The target is a STAS/SEC14 domain-containing protein from Alteromonadaceae.

Target sequence: MTDYQRVHGSVSIELQDRILILHAEGPANADLIQQYQHDVKHYRELLRGKPWGNLVVFYNEPLFPPDARELMYQSIQRSRESGMVAVAVVLSDVNSPLTVRHFWDAIYTHVDMPHDFFDSQDQACEWLKTFL

Starting nanobody, numbered sequentially along its chain: QVQLVESGGGLVQSGDSLRLSCTASGRTYILNDMGWYRQAPGKRRELVADIKTNGKTLYADSVKGRFTISRDNTKDTVYLQMNSLKPEDTAVYYCNAFSPKENKEYWGKGTQVTVSS

The two are predicted to dock like this:
């Protein structure tokens, strides 16, 4: 009997005031993105109606195949509709930082999402506060 | 297909404890998490607690420190231990499970929890 592949990678979510902090570890697949969309609904409803910022800390290889790209665009659009105004990215213990940076810069740029990359969570948080 | 059956609801007094259980049956291997939502009259259904197959948990802020979710992997059953109950916890509690591959939520029929002051 063949075990079916389920979720690859992980995303943990915490909320500090109006900054939603994600710790995302790759490798990822479409199932992870759909699981994240299910998990994040609670926070989108709590934050709806006022601006909020997304702080994403990436680990390992937070990449996914091209066929999951549309799912990520849709996820970002749903967060934007709930009030997300900017995304700050921190690469922590990432195997291929330049590749990961290019990958996510392309994702956020495609959906016109204000974003930037930072060396630390503190710097990312300070930048996000300028939008709130 | 997956079916979820809750049990353990009831009427208790403020400060009491209650334990809910939910058993999944059917194609349970497609589920990545199981958990609890609740809905009080006139309010939206809200997350209470969630537990993934890898053991990671998530709690609503309003229940942190008072409620504990756990699972028995061998029985496809999750439990919600609710301590220090308050009248504000009065709601119908629904078991929920999610299949990321199907992008589909499964729901139980709910069990009433009523906390009197």
């Amino acid at each position: 009997m063949t075990d079916y592949q389920r979720v690859h990678g992980s995303v943990s979510i915490e909320l500090q005031d109006r900054i939603l902090i994600l710790h995302a570890e790759g490798p990822a697949n479409a199932d992870l993105i759909q699981q994240y969309q299910h998990d994040v609904k609670h926070y989108r409803e709590l934050l709806r109606g006022k601006p909020w910022g997304n702080l994403v800390v990436f680990y390992n290889e937070p990449l996914f195949p091209p066929d999951a790209r549309e799912l990520m665009y849709q996820s970002i659009q749903r967060s934007r509709e709930s009030g997300m105004v900017a995304v700050a990215v921190v690469l922590s213990d990432v195997n291929s930082p330049l590749t990961v940076r290019h990958f996510w810069d392309a994702i956020y740029t495609h959906v016109d999402m204000p974003h930037d990359f930072f060396d630390s969570q503190d710097q990312a948080c300070e930048w996000l506060k300028t939008f709130l | 297909q997956v079916q979820l059956v809750e049990s353990g609801g009831g009427l208790v007094q403020s400060g009491d404890s209650l334990r809910l259980s939910c058993t999944a049956s059917g194609r349970t291997y497609i589920l990545n998490d199981m958990g609890w939502y609740r809905q009080a009259p006139g309010k939206r259904r809200e997350l209470v607690a969630d537990i993934k197959t890898n053991g990671k948990t998530l709690y609503a802020d309003s229940v942190k420190g008072r409620f504990t979710i756990s699972r028995d992997n061998t029985k496809d059953t999750v439990y919600l231990q609710m301590n220090s109950l308050k009248p504000e916890d009065t709601a119908v509690y629904y078991c929920n499970a999610f299949s990321p591959k199907e992008n589909k939520e499964y729901w139980g029929k709910g069990t009433q929890v009523t906390v009197s002051s």

All structures and changes in binding described here were predicted by computation, and none was measured.

## Round 1: P100Y

With P100Y in CDR3, the nanobody ranked far worse than the starting design. Pro100 had rested against the target's Asp31 and Gln35, and the tyrosine variant could not be placed on the target with confidence. Proline is compact and stiffens a loop, so the mutation may have both loosened CDR3 and crowded the site.

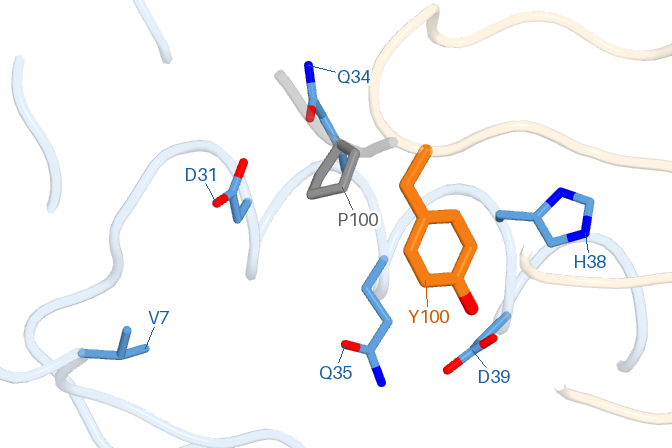
P100Y near target Asp31, Gln34 and Gln35, with the old side chain in gray, the new one in orange and target residues in blue. In every panel, a dashed line is a polar contact in that particular model; the description keeps to bonds found in a majority of the models.

## Round 2: N103K

The CDR3 mutation N103K made a much poorer predicted binder. Asn103 had lain against the target's Gln34, whereas lysine left the binding position uncertain. A short, neutral amide may suit that neighbor better than a long, charged chain.

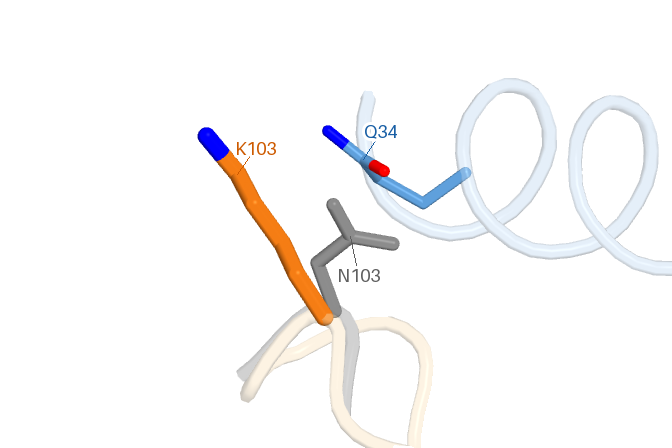
N103K beside target Gln34.

## Round 3: K56Q

K56Q, in CDR2, ranked better and became the best design so far. Lys56 had only grazed the target's Ser12. Gln56 packed against that serine and hydrogen-bonded to the backbone of neighboring Val11, a plausible fit between a neutral amide and an exposed strand.

CDR1 gained contacts too: Tyr29 and Ile30 settled against the target's Tyr4, and the Ile30 backbone formed a hydrogen bond to it. Some of the benefit may therefore have arisen away from the mutation.

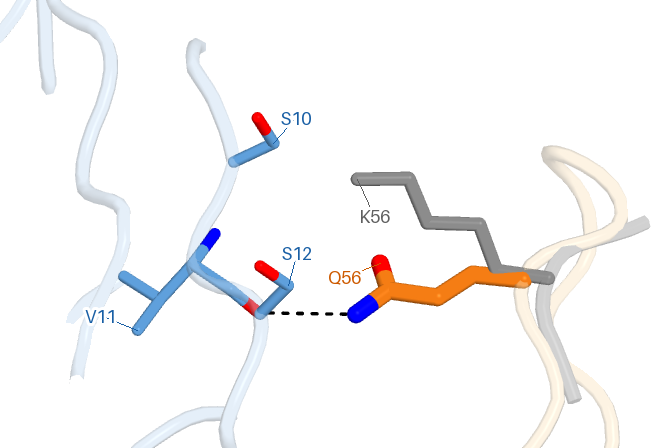
K56Q beside target Ser10, Val11 and Ser12.

## Round 4: K101R

Adding K101R in CDR3 led to weaker predicted binding. Lys101 had packed against the target's Tyr4, Gln5 and Asp31, forming a salt bridge with the last. Arginine kept the bridge and added a hydrogen bond to the Gln5 backbone, but lost touch with Tyr4, and the binder's Ile30 lost its hydrogen bond to that tyrosine. Those losses apparently outweighed the new bond.

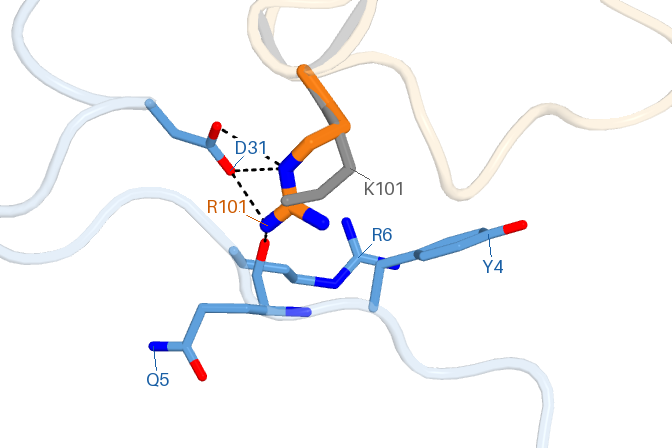
K101R among target Tyr4, Gln5, Arg6 and Asp31.

## Round 5: E105L

The design carrying E105L ranked far below the best design so far. Glu105, in CDR3, had leaned on the target's His38 and formed a salt bridge with Lys41. Leucine can neither pair with a charge nor hydrogen-bond through its side chain, which may explain why no reliable complex emerged.

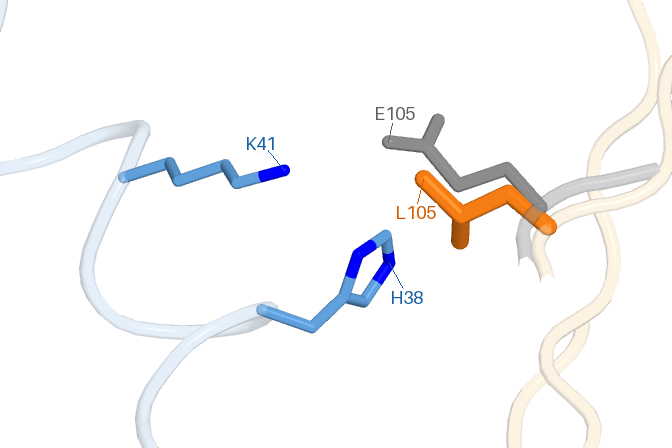
E105L, overlaid on the earlier design's pose, near target His38 and Lys41.

## Round 6: L58V

L58V, in CDR2, was predicted to bind much more weakly. Leu58 had packed against the target's Tyr43, which the shorter valine hardly reached. The binder also lost the Ile30 hydrogen bond to target Tyr4 and the packing of Lys52 against target Gln35. Reach seemed to matter at this hydrophobic contact.

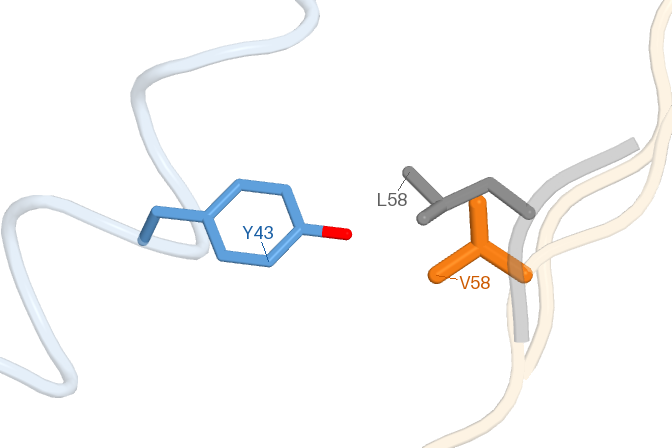
L58V beside target Tyr43.

## Round 7: L58Y

L58Y ranked far worse than the best design so far. Tyrosine still met the target's Tyr43, as leucine had, but the nanobody shifted. In CDR1, Tyr29 lost its packing on target Tyr4, Ile30 its hydrogen bond to Tyr4, and Asn32 its packing on target Gln35. The larger ring probably could not fit without displacing the binder.

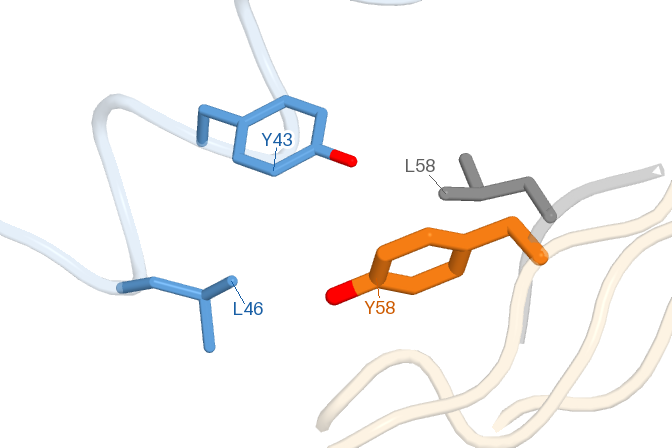
L58Y near target Tyr43 and Leu46.

## Round 8: F98Y

F98Y left the ranking about the same and was not kept. Phe98, in CDR3, had packed against Gln34, Gln35 and His38 on a target helix. Tyrosine preserved all of this and added a hydrogen bond to the Gln34 backbone. That bond may only have repaid the cost of taking the hydroxyl out of water.

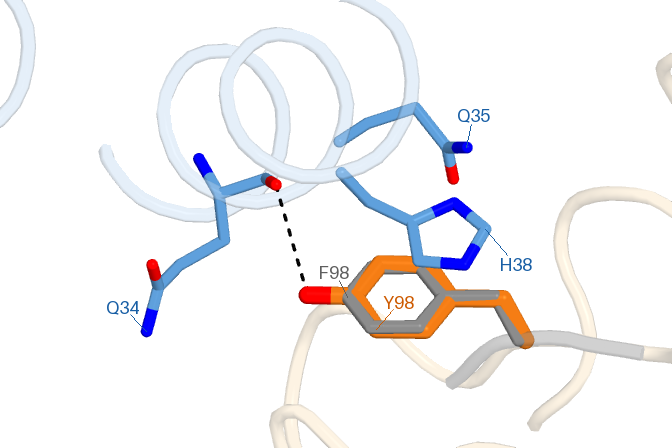
F98Y against target Gln34, Gln35 and His38.

## Round 9: D33P

A far poorer predicted binder resulted from D33P in CDR1. Asp33 had hydrogen-bonded to the target's Gln35, though it sat close to the like-charged Asp39. Proline removed that repulsion but gave no dependable binding position. Its ring restricts the backbone and eliminates the amide hydrogen, either of which could be costly here.

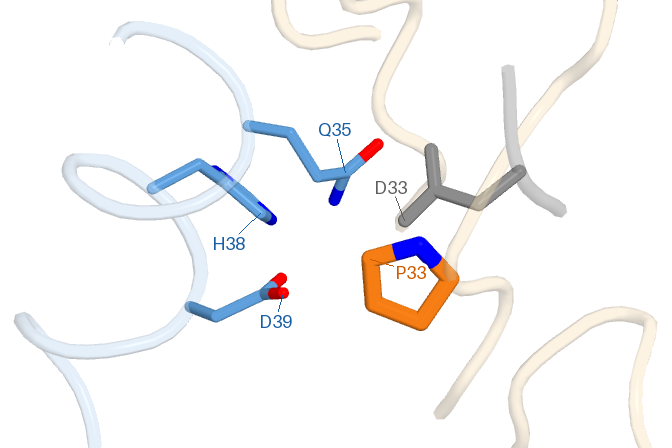
D33P near target Gln35, His38 and Asp39.

## Round 10: D33G

D33G was predicted to bind more tightly and joined K56Q in the best design so far. Glycine removed the negative charge near the target's Asp39 while still hydrogen-bonding to Gln35, through its backbone. It probably relieved the repulsion without imposing proline's constraints.

Elsewhere, the binder's Tyr29 gained contact with target Met1 and Leu58 with target Asp39, while Pro100 lost its contact with target Gln35.

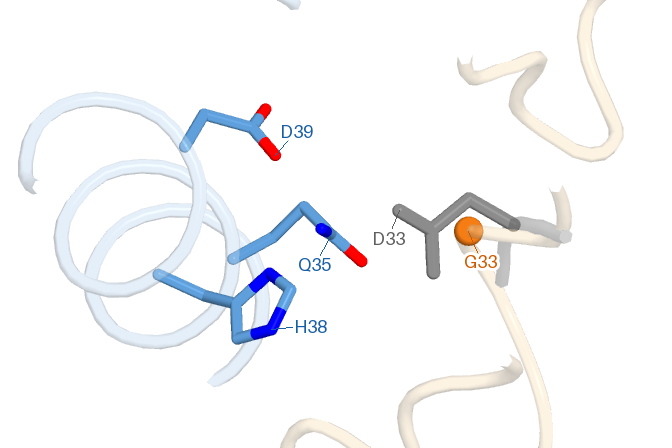
D33G near target Gln35, His38 and Asp39.

## Round 11: P100G

With P100G, the ranking fell steeply. Pro100 had been packing against the target's Asp31, and the glycine version had no convincing placement. Since both a larger and a smaller residue had fared badly, proline's hold on the shape of CDR3 seemed a likelier explanation than size alone.

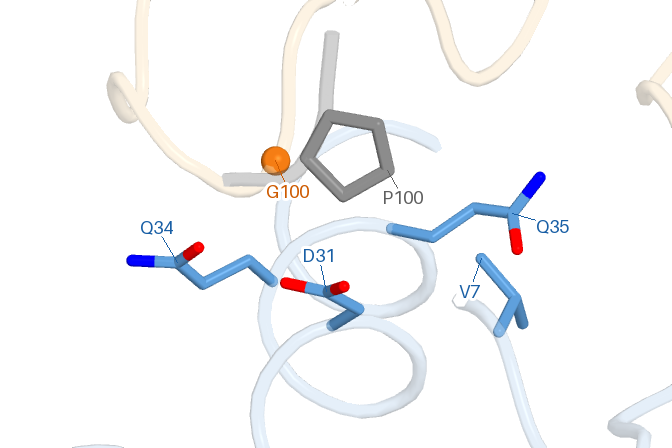
P100G near target Val7, Asp31, Gln34 and Gln35.

## Round 12: Y29W

The CDR1 mutation Y29W ranked worse. Tyr29 had packed against the target's Met1 and Tyr4, but tryptophan kept only Tyr4. The binder's Gly33 also lost its hydrogen bond to target Gln35, and Leu58 its contact with target Asp39. The bulkier ring may have altered how the loop sat.

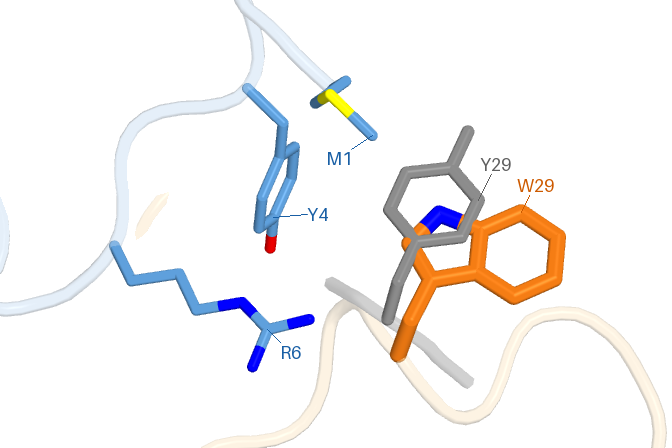
Y29W near target Met1, Tyr4 and Arg6.

## Round 13: Q56K

Restoring the original lysine with Q56K made predicted binding much weaker. By now Gln56 only brushed the target's Ser10, Val11 and Ser12, and lysine brushed Ser10 alone. The binder's Glu105 regained its salt bridge to target Lys41, but Tyr29 lost contact with target Met1 and Gly33 its hydrogen bond to target Gln35. Glutamine was again preferred, though its faint local contacts did not explain so large a difference.

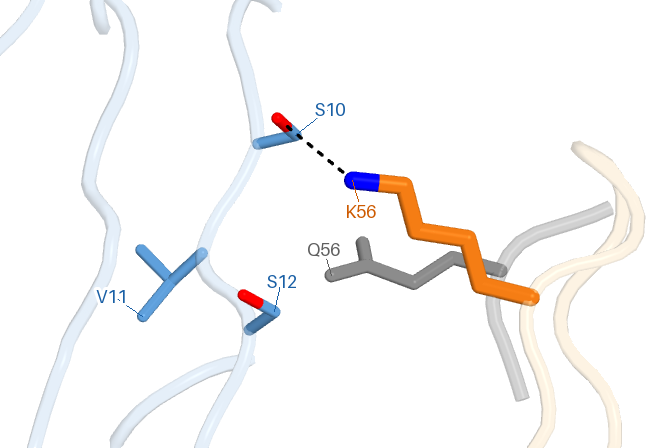
Q56K beside target Ser10, Val11 and Ser12.

## Round 14: N54Y

N54Y, in CDR2, produced a much poorer predicted binder. Asn54 had scarcely met the target's Ser10, while tyrosine packed against it. The binder's Pro100 regained contact with target Gln35, and Leu58 lost contact with target Asp39. These modest changes left the size of the drop unexplained.

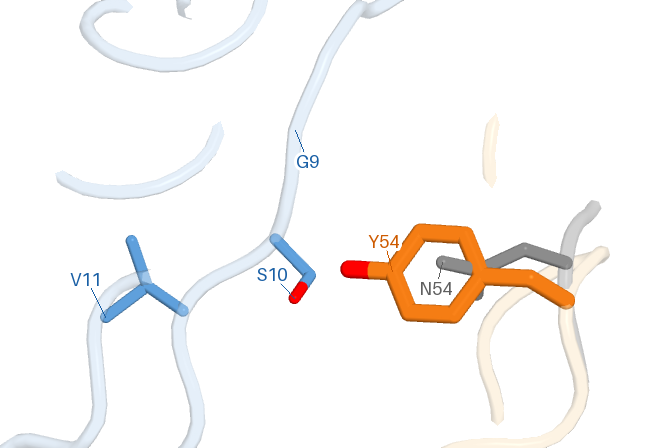
N54Y beside target Gly9, Ser10 and Val11.

## Round 15: N32D

The N32D variant ranked far worse. Asn32, in CDR1, had packed against the target's Val7 and Gln35 and hydrogen-bonded to the latter. With aspartate, the complex could not be modelled confidently. The shapes are similar, so the likely trouble was losing a hydrogen-bond donor or bringing negative charge to a face that already carried target Asp31 and Asp39.

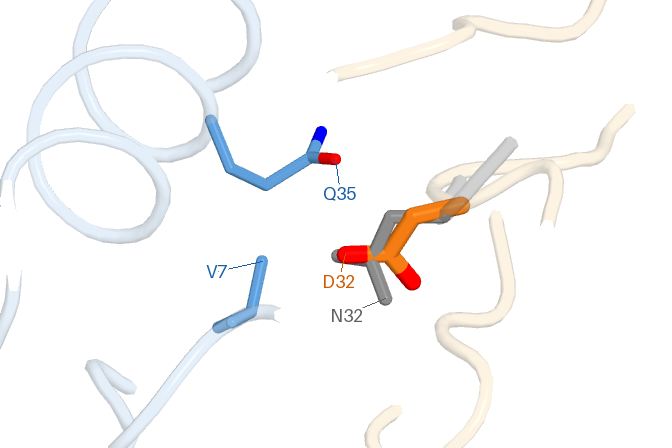
N32D, overlaid on the earlier design's pose, near target Val7 and Gln35.

## Round 16: G33F

G33F was predicted to bind far more weakly. Gly33 had approached the target's Gln35 closely enough for a backbone hydrogen bond, and phenylalanine yielded no trustworthy arrangement of the two proteins. There was probably too little room for an aromatic ring.

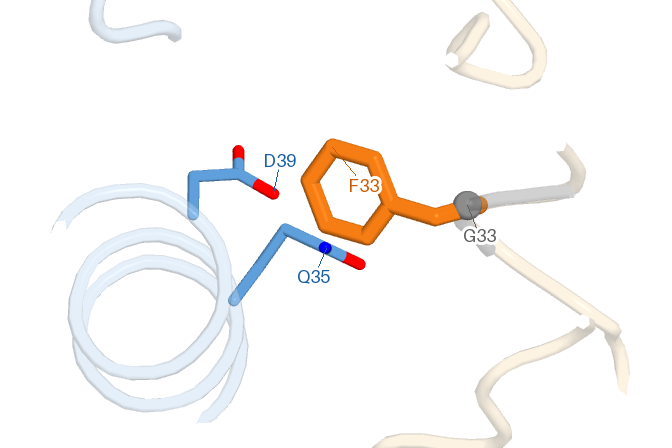
G33F, overlaid on the earlier design's pose, near target Gln35 and Asp39.

## Round 17: L58I

L58I made a better predicted binder and was carried forward with K56Q/D33G. Isoleucine packed against the target's Asp39 and Tyr43 just as leucine had, and the binder's Ile30 lost its hydrogen bond to target Tyr4, so the contacts did not account for the gain. Isoleucine has leucine's volume with different branching, and may have fitted more snugly where valine was too short and tyrosine too large.

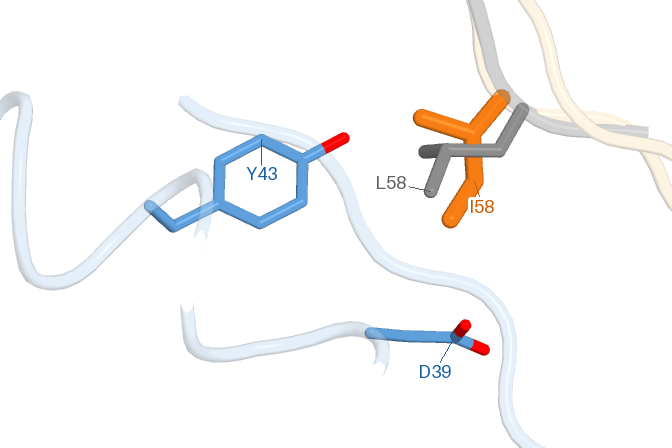
L58I against target Asp39 and Tyr43.

## Round 18: Y29K

Y29K ranked below the best design so far. Tyr29 had packed against the target's Tyr4, whereas lysine merely skimmed Thr2, and the binder's Gly33 lost its hydrogen bond to target Gln35. A flexible, charged chain seemed a poor substitute for contact between two rings.

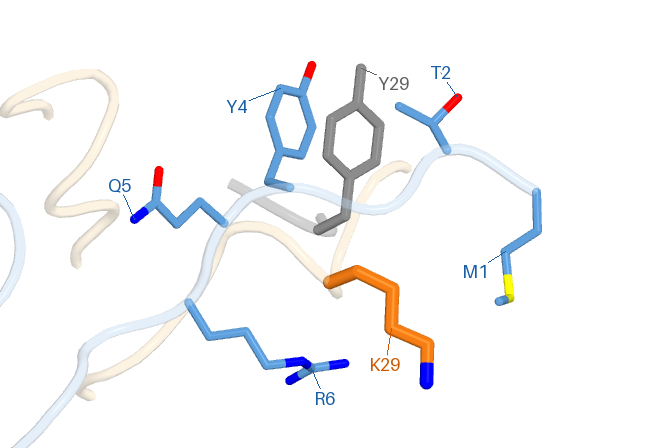
Y29K near target Met1, Thr2 and Tyr4.

## What the predictions favor

The best design overall carried D33G/K56Q/L58I. It ranked far better than the starting nanobody, and its interface was predicted with confidence.

Final sequence: QVQLVESGGGLVQSGDSLRLSCTASGRTYILNGMGWYRQAPGKRRELVADIKTNGQTIYADSVKGRFTISRDNTKDTVYLQMNSLKPEDTAVYYCNAFSPKENKEYWGKGTQVTVSS

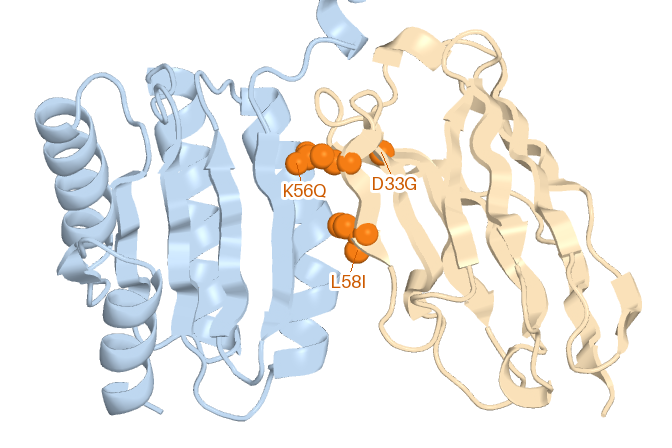
The final complex, with the target in pale blue, the binder in pale orange and side chains that differ from the start as orange spheres.

The modelled interface centered on the target's helical surface from Asp31 to Tyr43. Around target Gln35, the predictions favored a neutral amide at binder position 32, glycine at 33, and phenylalanine or tyrosine at 98. Lys101 and Lys52 of the binder paired with target Asp31 and Asp39, respectively, while Glu105 hydrogen-bonded to target His38. Pro100 and Asn103 were both worth keeping in CDR3.

Toward the edges, target Tyr4 was best served by tyrosine at binder position 29 and lysine at 101, and target Tyr43 by a medium-sized aliphatic residue at 58, preferably isoleucine. Beside the target's Ser10 to Ser12 strand, glutamine was favored over lysine at binder position 56.

The changes to avoid were negative charge at binder position 32 or 33, proline at 33, large rings at 33, 54, 58 or 100, a shorter side chain at 58, a flexible glycine at 100, and leucine in place of Glu105. An extra hydrogen bond or contact did not by itself improve predicted binding, and the favored designs combined close size matching with less charge conflict near target Asp39.